# Side-chain changes in a minibinder against a HIT domain-containing protein

Target, a HIT domain-containing protein from Alphaproteobacteria: MTDFAVDPVITSLTHQLADWPLSRVFLYNDARYQWGLLVPRRSGVIEMCDLDAADQAQMMSEIVKLSKIVRTLPGVEKINVGNLGNMVPQLHVHVVGRRKGDPAWPGPVWGHSDPLAWPKPDESPLALALKQG

Starting binder: SSKEMRERLRERFKEIIKRFGPYAEEFFASEDGRELIERFLDIVEKHGLRDEEAVVELFEKLVYVWYQFRFNRKLAIDAMSKYLEELDRQLAQ

Backbone model:
């Protein structure tokens, strides 16, 4: 039996916030954005199409739930949702709060660097919102 | 031998680093960068990893972590250290 494990790259770039019914929820370590990340707790899953139908539905519901939460956070005017995986094949979905004039605007945040670490990730707006609900 | 494998890996790592550009080359040639490479190689040896292609892939992930935070040296080093600690922990299973 192979236990579920999060790719060490993801662990190194994020702070773990919660376990939802399917996904482990993370805060990406860039305080310039309200940036969450979901990893479904299923071993060996690379692509969304590797999930069965029930897990696909659950994954979408959790992406939507996180999007609604992020949209309520300070400064968020728009949501970007993305699944890339070129360097980290394990399925993970980004949910990023955006606003006009944010550092990467109007481009995507992926590949845009100069991050600012969260000094207290457990006190981030996303972390606090997840504790309340 | 493990010593010969380690030296072959260092040569391959130089090629990976080169693909990330001259700032990557500069960082990984520094004392901090060399120390991180040796920590990675210590983990490889500790766990008896012999598949050089798999090892190279794991090293490329280490460089990718640096790349994500490359403009903030302290943050990059902290993230790379977290990567190594988690890798070590997972390989011990």

Every structure here is a model, and every gain, loss or lack of effect is calculated rather than measured.

## Step 1: Arg70→Lys + Lys74→Glu

This pair gave a better predicted binder than the starting design. Binder position 70, in a loop, only grazed the target's Ser113 with either side chain. Position 74, in helix 5, reversed its charge but had no stable contact before or after. The contacts do not explain the gain. The variant became the baseline, the best design so far and the parent of the following step.

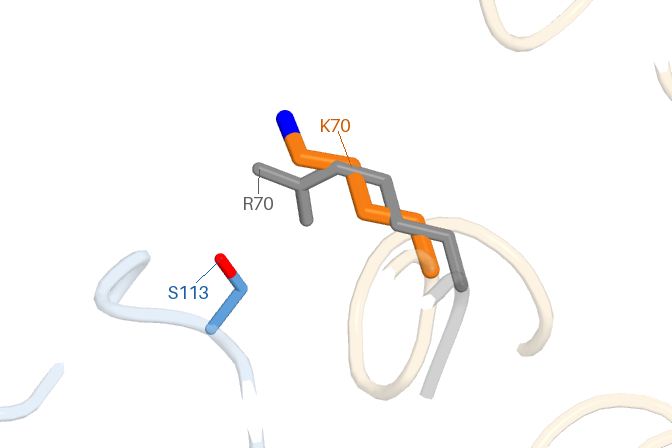
Arg70→Lys beside the target's Ser113, with the old side chain gray, the new one orange and target residues blue. Throughout, dashed lines are the polar contacts of just the one model drawn; some don't hold up in repeat predictions, and the text doesn't count them.

## Step 2: Glu86→His + Gln90→Ile

Predicted affinity was far lower with these helix 5 changes. His86 kept the glutamate's packing against the target's Pro8 and Thr11 and added a hydrogen bond to Thr11. Ile90 still met Pro8 but, lacking an amide, lost the hydrogen bond to the target's Val6 backbone. That loss may have mattered, although neither change was tested alone.

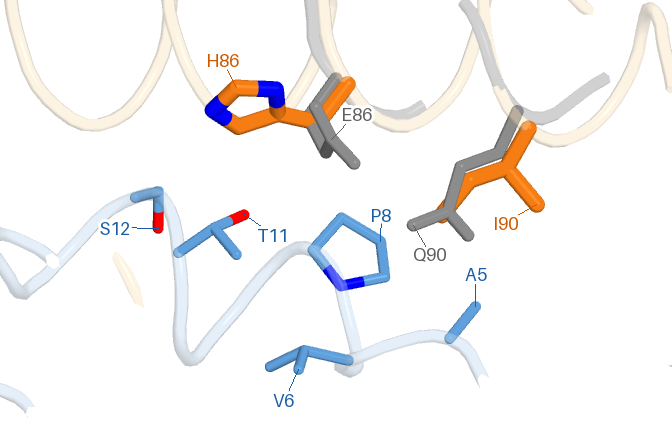
Glu86→His + Gln90→Ile near the target's Val6, Pro8 and Thr11.

## Step 3: Lys61→His + Tyr64→Val + Val65→Leu

The predicted effect of these helix 4 changes was strongly negative. In the baseline, Lys61 formed a salt bridge with the target's Asp7, Tyr64 lay against its Val9, Met87 and Val88, and Val65 met its Val9 and Ser12. The variant could not be placed reliably, so its contacts are unknown. A weakened charge pair, a missing ring and crowding are all possible causes.

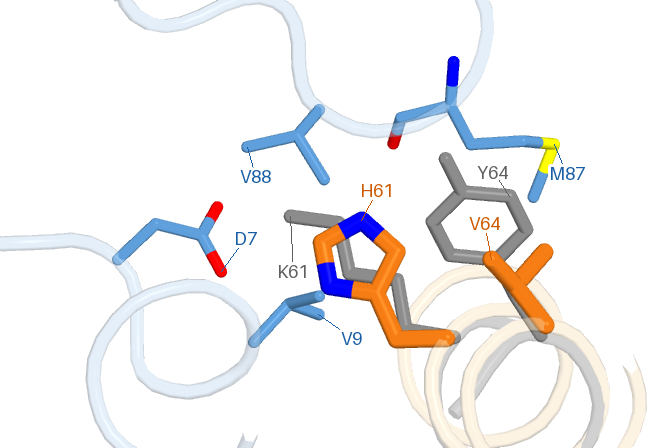
Lys61→His + Tyr64→Val, overlaid on the baseline pose, with the target's Asp7, Val9, Met87 and Val88.

## Step 4: Lys70→Met + Leu75→Phe + Leu87→Val

This variant was far inferior by the score. Leu75, in helix 5, had rested against the target's Ala117, while the binder's Lys70 and Leu87 only brushed the target's Ser113 and Pro8, respectively. No trustworthy complex emerged. Phenylalanine may have been too bulky at 75, but the other changes could also have contributed.

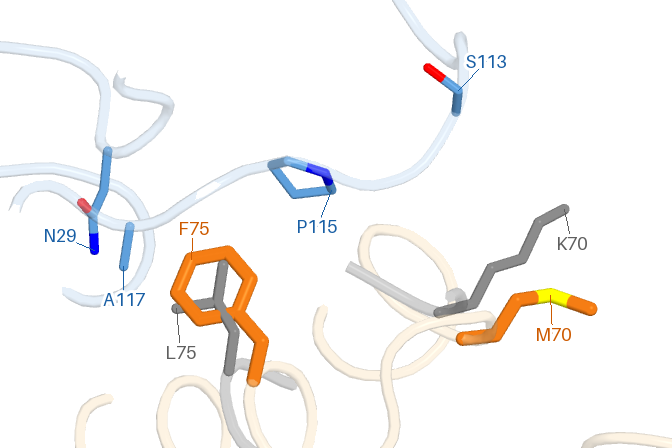
Leu75→Phe + Lys70→Met near the target's Ser113, Pro115 and Ala117.

## Step 5: Leu75→Met + Glu86→Lys

These helix 5 changes made a much poorer predicted binder, with an uncertain binding position. Methionine replaced the branched leucine that had met the target's Ala117, and lysine reversed the charge beside its Pro8 and Thr11. Glu86 had no salt bridge with the target to lose, so a broken charge pair at the interface is not the explanation.

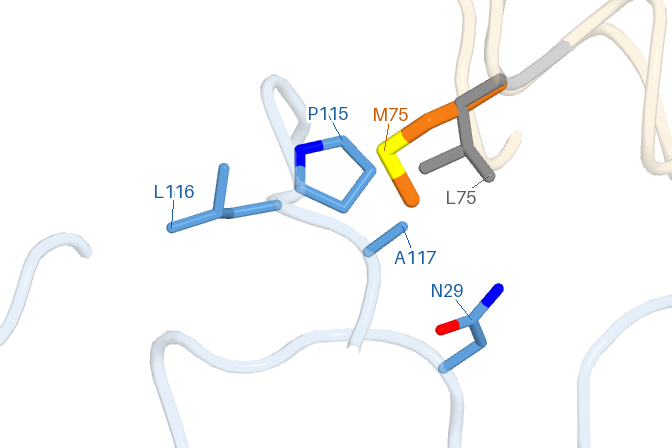
Leu75→Met, superimposed on the baseline pose, near the target's Pro115 and Ala117.

## Step 6: Phe69→Arg

With arginine at this helix 4 position, predicted affinity was lower. Phe69 had packed against the target's Leu13 and Pro115. Arg69 kept Pro115 and hydrogen-bonded to the target's Tyr28 and Asn29 backbone, but lost Leu13. The binder's Phe71 also gained a backbone hydrogen bond to the target's Asp114. In this setting, the new polar contacts apparently did not repay the lost hydrophobic packing.

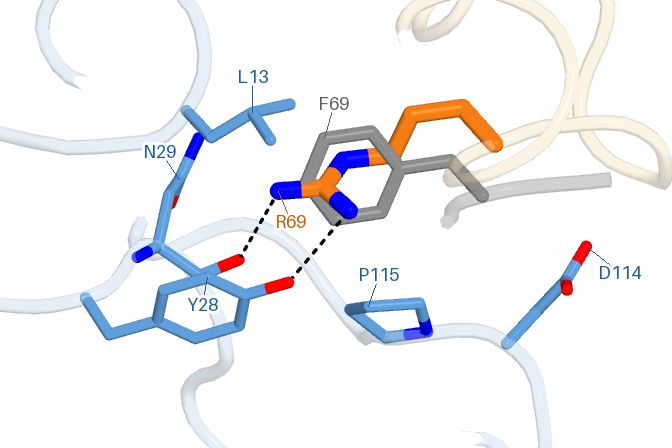
Phe69→Arg among the target's Leu13, Tyr28, Asn29 and Pro115.

## Step 7: Lys61→Leu + Phe71→Leu + Leu75→Phe

The result was a far poorer predicted binder, whose placement was unreliable. Leucine at 61 cannot form a salt bridge with the target's Asp7. The other changes shrank the loop side chain lying against the target's Ser113 and Asp114 and enlarged the one beside its Ala117. Losing the charge pair is a plausible cause, though it was not isolated.

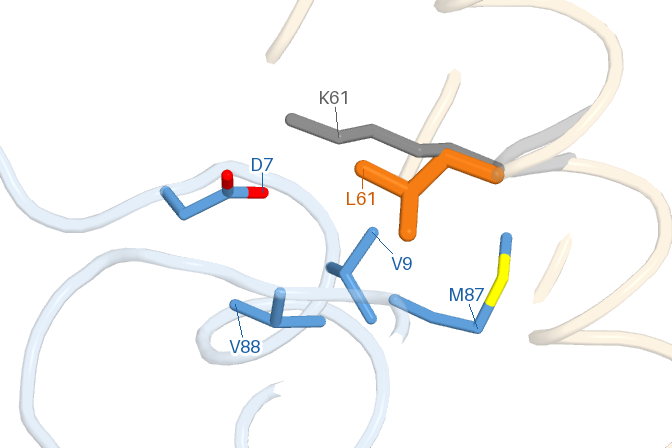
Lys61→Leu, laid onto the baseline pose, with the target's Asp7 and Val9.

## Step 8: Tyr64→Lys

This single change had a large negative predicted effect and left the binding mode unresolved. The tyrosine ring had spanned the target's Val9, Met87 and Val88. Lysine is narrow, flexible and charged, probably a poor cover for such a hydrophobic patch.

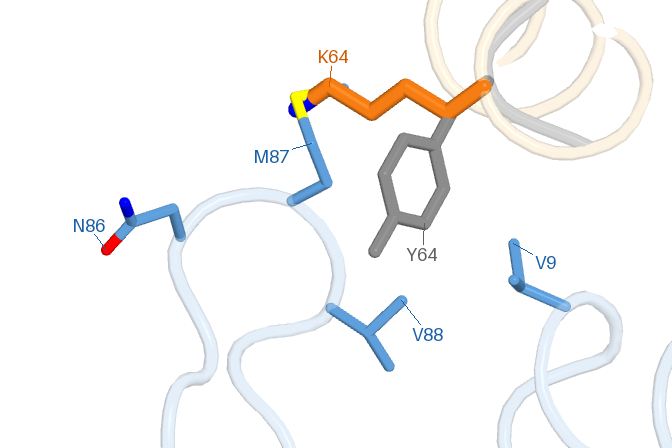
Tyr64→Lys, overlaid on the baseline pose, facing the target's Val9, Met87 and Val88.

## Step 9: Gln68→Trp + Phe71→Arg

By the score, this pair was greatly inferior. Trp68, in helix 4, retained the glutamine's contact with the target's Leu13 and reached its Trp110 and Gly111. Arg71 gave up packing against the target's Ser113 but stayed against Asp114, adding a salt bridge and a backbone hydrogen bond there. These contacts do not account for the decline: a richer interface need not be a better one.

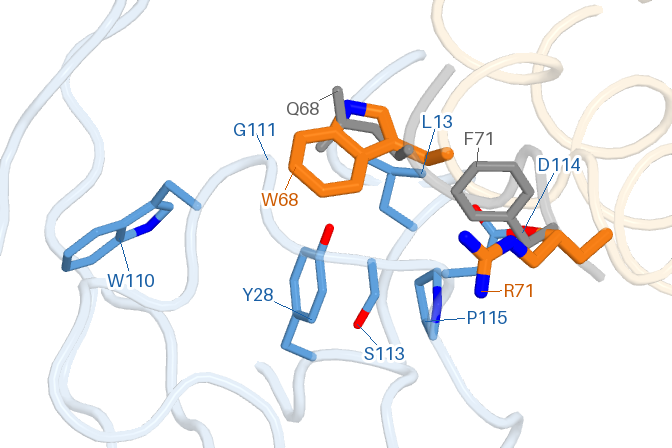
Gln68→Trp + Phe71→Arg with the target's Leu13, Trp110, Gly111, Ser113 and Asp114.

## Step 10: Tyr64→Ile

Isoleucine at 64 gave much lower predicted affinity and no dependable model of the complex. Hydrophobicity alone therefore seems insufficient against the target's Val9, Met87 and Val88. A short, branched side chain probably lacks the ring's reach and flat face.

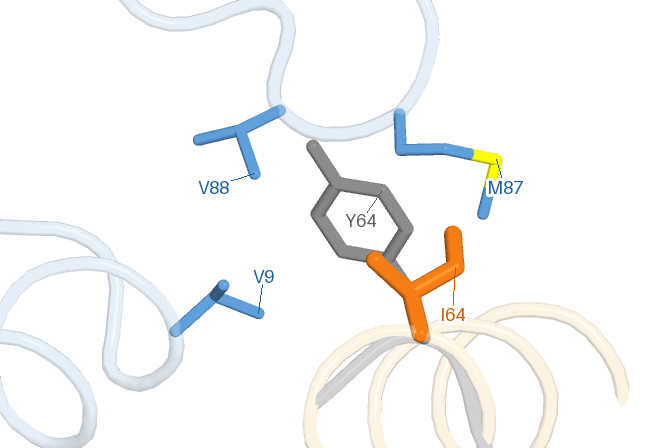
Tyr64→Ile, superimposed on the baseline pose, with the target's Val9, Met87 and Val88.

## Step 11: Tyr64→Arg + Phe71→Pro + Asn72→Thr

The predicted effect was sharply negative, and the binder's position was uncertain. Arginine put a charge where Tyr64 had covered the target's hydrophobic patch. In the binder's loop, proline restricted the backbone near the target's Ser113 and Asp114, and threonine replaced an asparagine that had skimmed its Pro115. Given steps 8 and 10, losing the ring may have been enough.

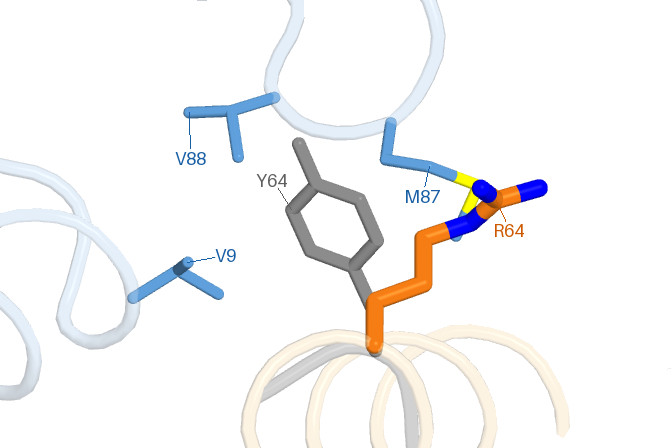
Tyr64→Arg, laid onto the baseline pose, beside the target's Val9, Met87 and Val88.

## Step 12: Phe69→Tyr + Leu75→Val + Lys82→Asn

These changes produced a much poorer predicted binder that could not be docked with confidence. Tyrosine added a hydroxyl to the ring near the target's Leu13 and Pro115. Valine and asparagine shortened helix 5 side chains that had reached its Ala117 and Ser12, respectively, perhaps loosening that helix's fit.

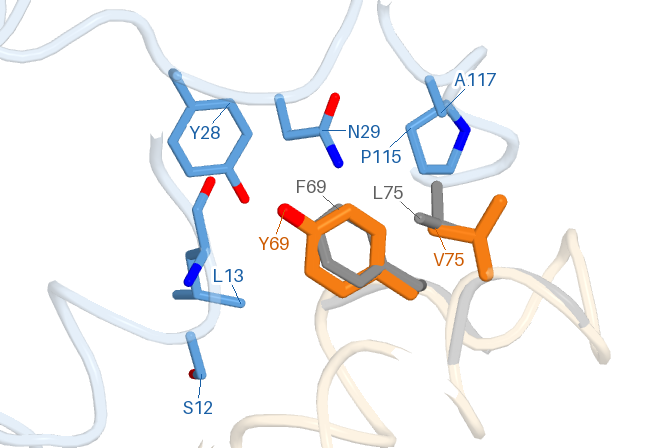
Phe69→Tyr + Leu75→Val, overlaid on the baseline pose, near the target's Leu13, Pro115 and Ala117.

## Step 13: Tyr64→Phe + Glu86→Gly + Leu87→His

Predicted affinity was far lower for this combination. Phe64 preserved the ring's contacts with the target's Val9, Met87 and Val88. Gly86 lost the target's Thr11 and hardly reached Pro8, while position 87 remained at the fringe of Pro8. The lost packing and glycine's tendency to destabilize helices point to position 86, without clearing the other changes.

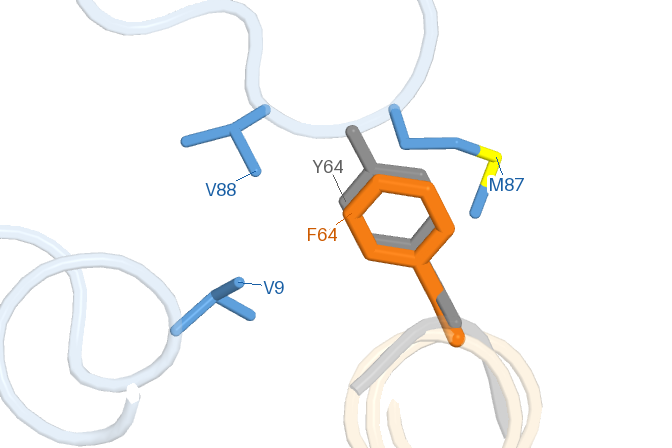
Tyr64→Phe against the target's Val9, Met87 and Val88.

## Step 14: Arg50→Lys + Phe69→Met + Phe71→Gly

This variant was far inferior by the score, with no reliable binding geometry. The binder's Arg50, in a loop, had made no lasting target contact. The other changes removed both the ring against the target's Leu13 and Pro115 and the ring against its Ser113 and Asp114. This step alone could not tell their effects apart.

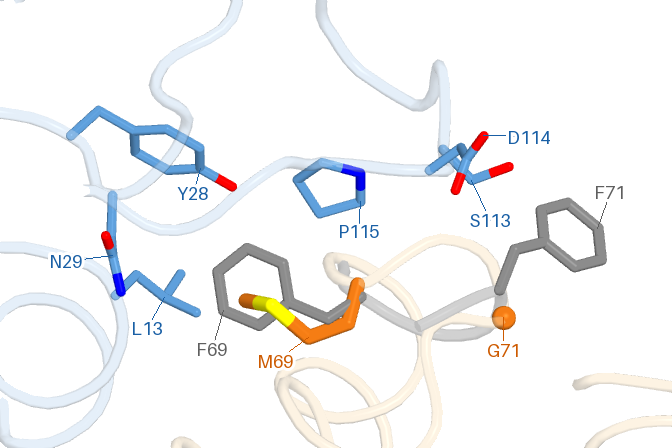
Phe69→Met + Phe71→Gly, superimposed on the baseline pose, with the target's Leu13, Ser113, Asp114 and Pro115.

## Step 15: Phe71→Gly

On its own, glycine at 71 had a positive predicted effect. It only brushed the target's Ser113, Asp114 and Pro115, but its neighbors gained: the binder's Phe69 now met the target's Asn29, and Asn72 packed against Pro115. Removing the side chain may have let the loop settle more closely. The loss in step 14 thus probably involved the accompanying changes. This variant became the baseline.

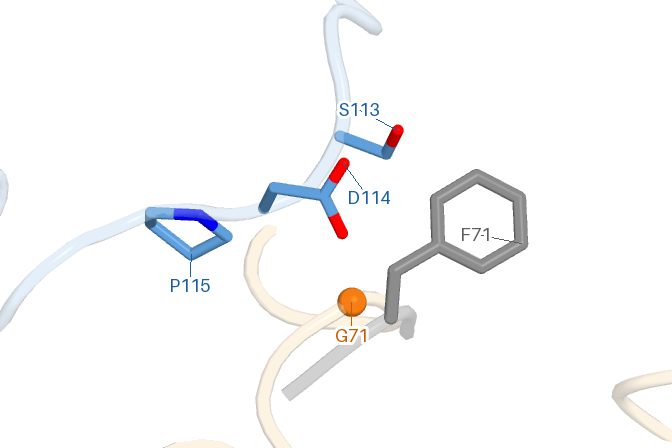
Phe71→Gly beside the target's Ser113, Asp114 and Pro115.

## Step 16: Val65→Phe + Glu86→Ile

The pair was a far poorer predicted binder than the new baseline, and its position on the target was unclear. Val65 had fitted against the target's Val9 and Ser12, where a ring may be too large. Isoleucine also removed the polar end of the side chain beside the target's Pro8 and Thr11.

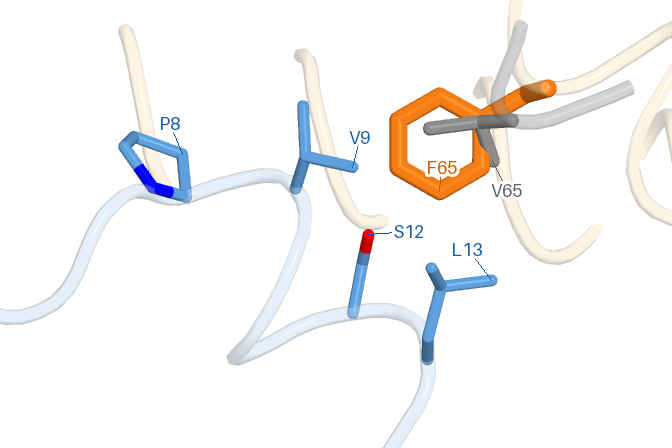
Val65→Phe near the target's Val9 and Ser12.

## Step 17: Lys70→Leu + Tyr83→Phe

Predicted affinity was much lower, and no convincing complex was obtained. Lys70 had by now packed against the target's Ser113, and Tyr83, in helix 5, against its Pro8 and Val9. Both changes removed polar groups, but neither original side chain had a hydrogen bond to the target, so the contacts leave this loss unexplained.

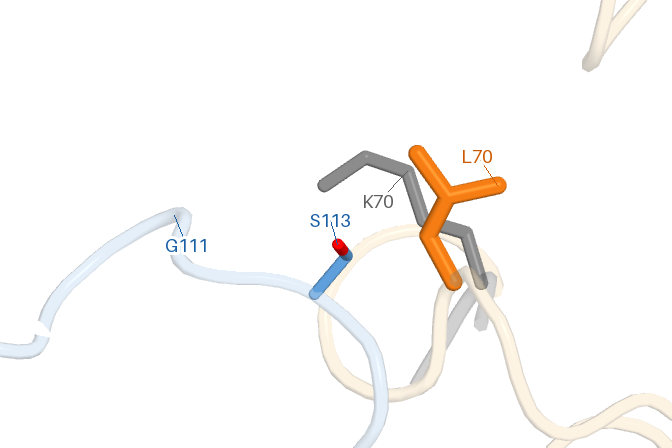
Lys70→Leu, laid onto the baseline pose, near the target's Gly111 and Ser113.

## Step 18: Phe69→Gln + Asn72→Lys + Ala79→Glu

The predicted effect was strongly negative, with the binder's placement in doubt. Phe69 had contacted the target's Leu13, Tyr28, Asn29 and Pro115, and Asn72 had hydrogen-bonded to the Pro115 backbone. Ala79, in helix 5, had grazed the target's Ser12. Lost packing, a lost hydrogen bond or the added charges could each have contributed.

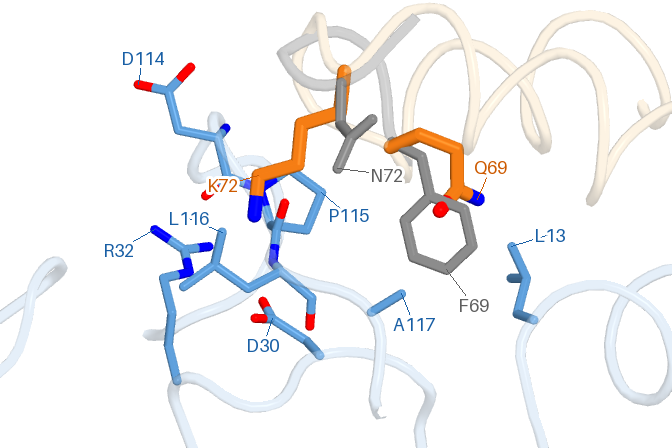
Phe69→Gln + Asn72→Lys, overlaid on the baseline pose, near the target's Leu13, Asp114 and Pro115.

## Step 19: Glu45→Ala + Gln68→Met + Phe69→Arg

This combination was superior by the score and became the baseline. Position 45, in helix 3, had no stable target contact either way. Met68 kept the target's Leu13 and reached Gly111. Arg69 hydrogen-bonded to the target's Tyr28 and Asn29 backbone, as in step 6, but this time packed against Leu13 and Tyr28 as well as Pro115. The binder's Lys70 gained a backbone-to-backbone hydrogen bond with the target's Asp114. Met68 or the earlier Gly71 may have helped arginine fit, but no single change can be credited.

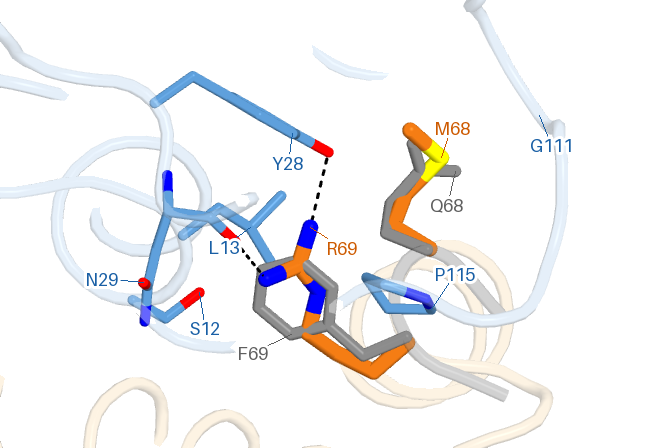
Phe69→Arg + Gln68→Met with the target's Leu13, Tyr28, Asn29, Gly111 and Pro115.

## The final design

The best design came from step 19 and carried Glu45→Ala + Gln68→Met + Phe69→Arg + Arg70→Lys + Phe71→Gly + Lys74→Glu. It was a far better predicted binder than the start, with a confidently modelled interface.

Final binder: SSKEMRERLRERFKEIIKRFGPYAEEFFASEDGRELIERFLDIVAKHGLRDEEAVVELFEKLVYVWYMRKGNRELAIDAMSKYLEELDRQLAQ

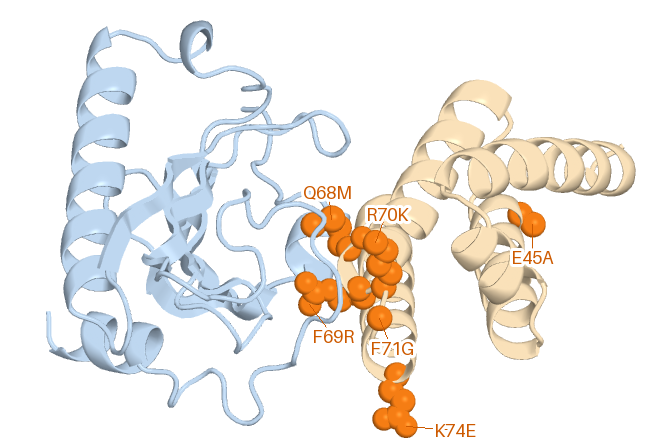
The final complex, with the target pale blue, the binder pale orange and side chains that differ from the start as orange spheres.

## What this target wants from a binder

On binder helix 4, the predictions favor an aromatic ring at 64 over the target's Val9, Met87 and Val88; lysine and isoleucine each did much worse there. They also favor keeping Lys61 paired with the target's Asp7 and a compact Val65 against its Val9 and Ser12, although these were only changed in combinations. Glu60, against the target's Met87, was never varied.

Further along, the favored arrangement has flexible, hydrophobic Met68 against the target's Leu13 and Gly111. Position 69 appears to need packing against Leu13 and Pro115, from phenylalanine or from an arginine that also hydrogen-bonds to Tyr28 and Asn29. In the binder's loop, the models favor glycine at 71, flanked by Lys70, hydrogen-bonded to the target's Gly111 and Asp114 backbones, and Asn72, bonded to its Pro115 backbone.

On helix 5, the predictions favor the original contacts: Leu75 with the target's Pro115 and Ala117, Lys82 with Ser12, Tyr83 with Pro8 and Val9, Glu86 with Pro8 and Thr11, and Gln90 with the Val6 backbone. This evidence also comes only from combined changes.

The predictions argue against removing the ring at 64, against altering several established contacts at once, and against assuming that extra hydrogen bonds or salt bridges will make up for lost packing.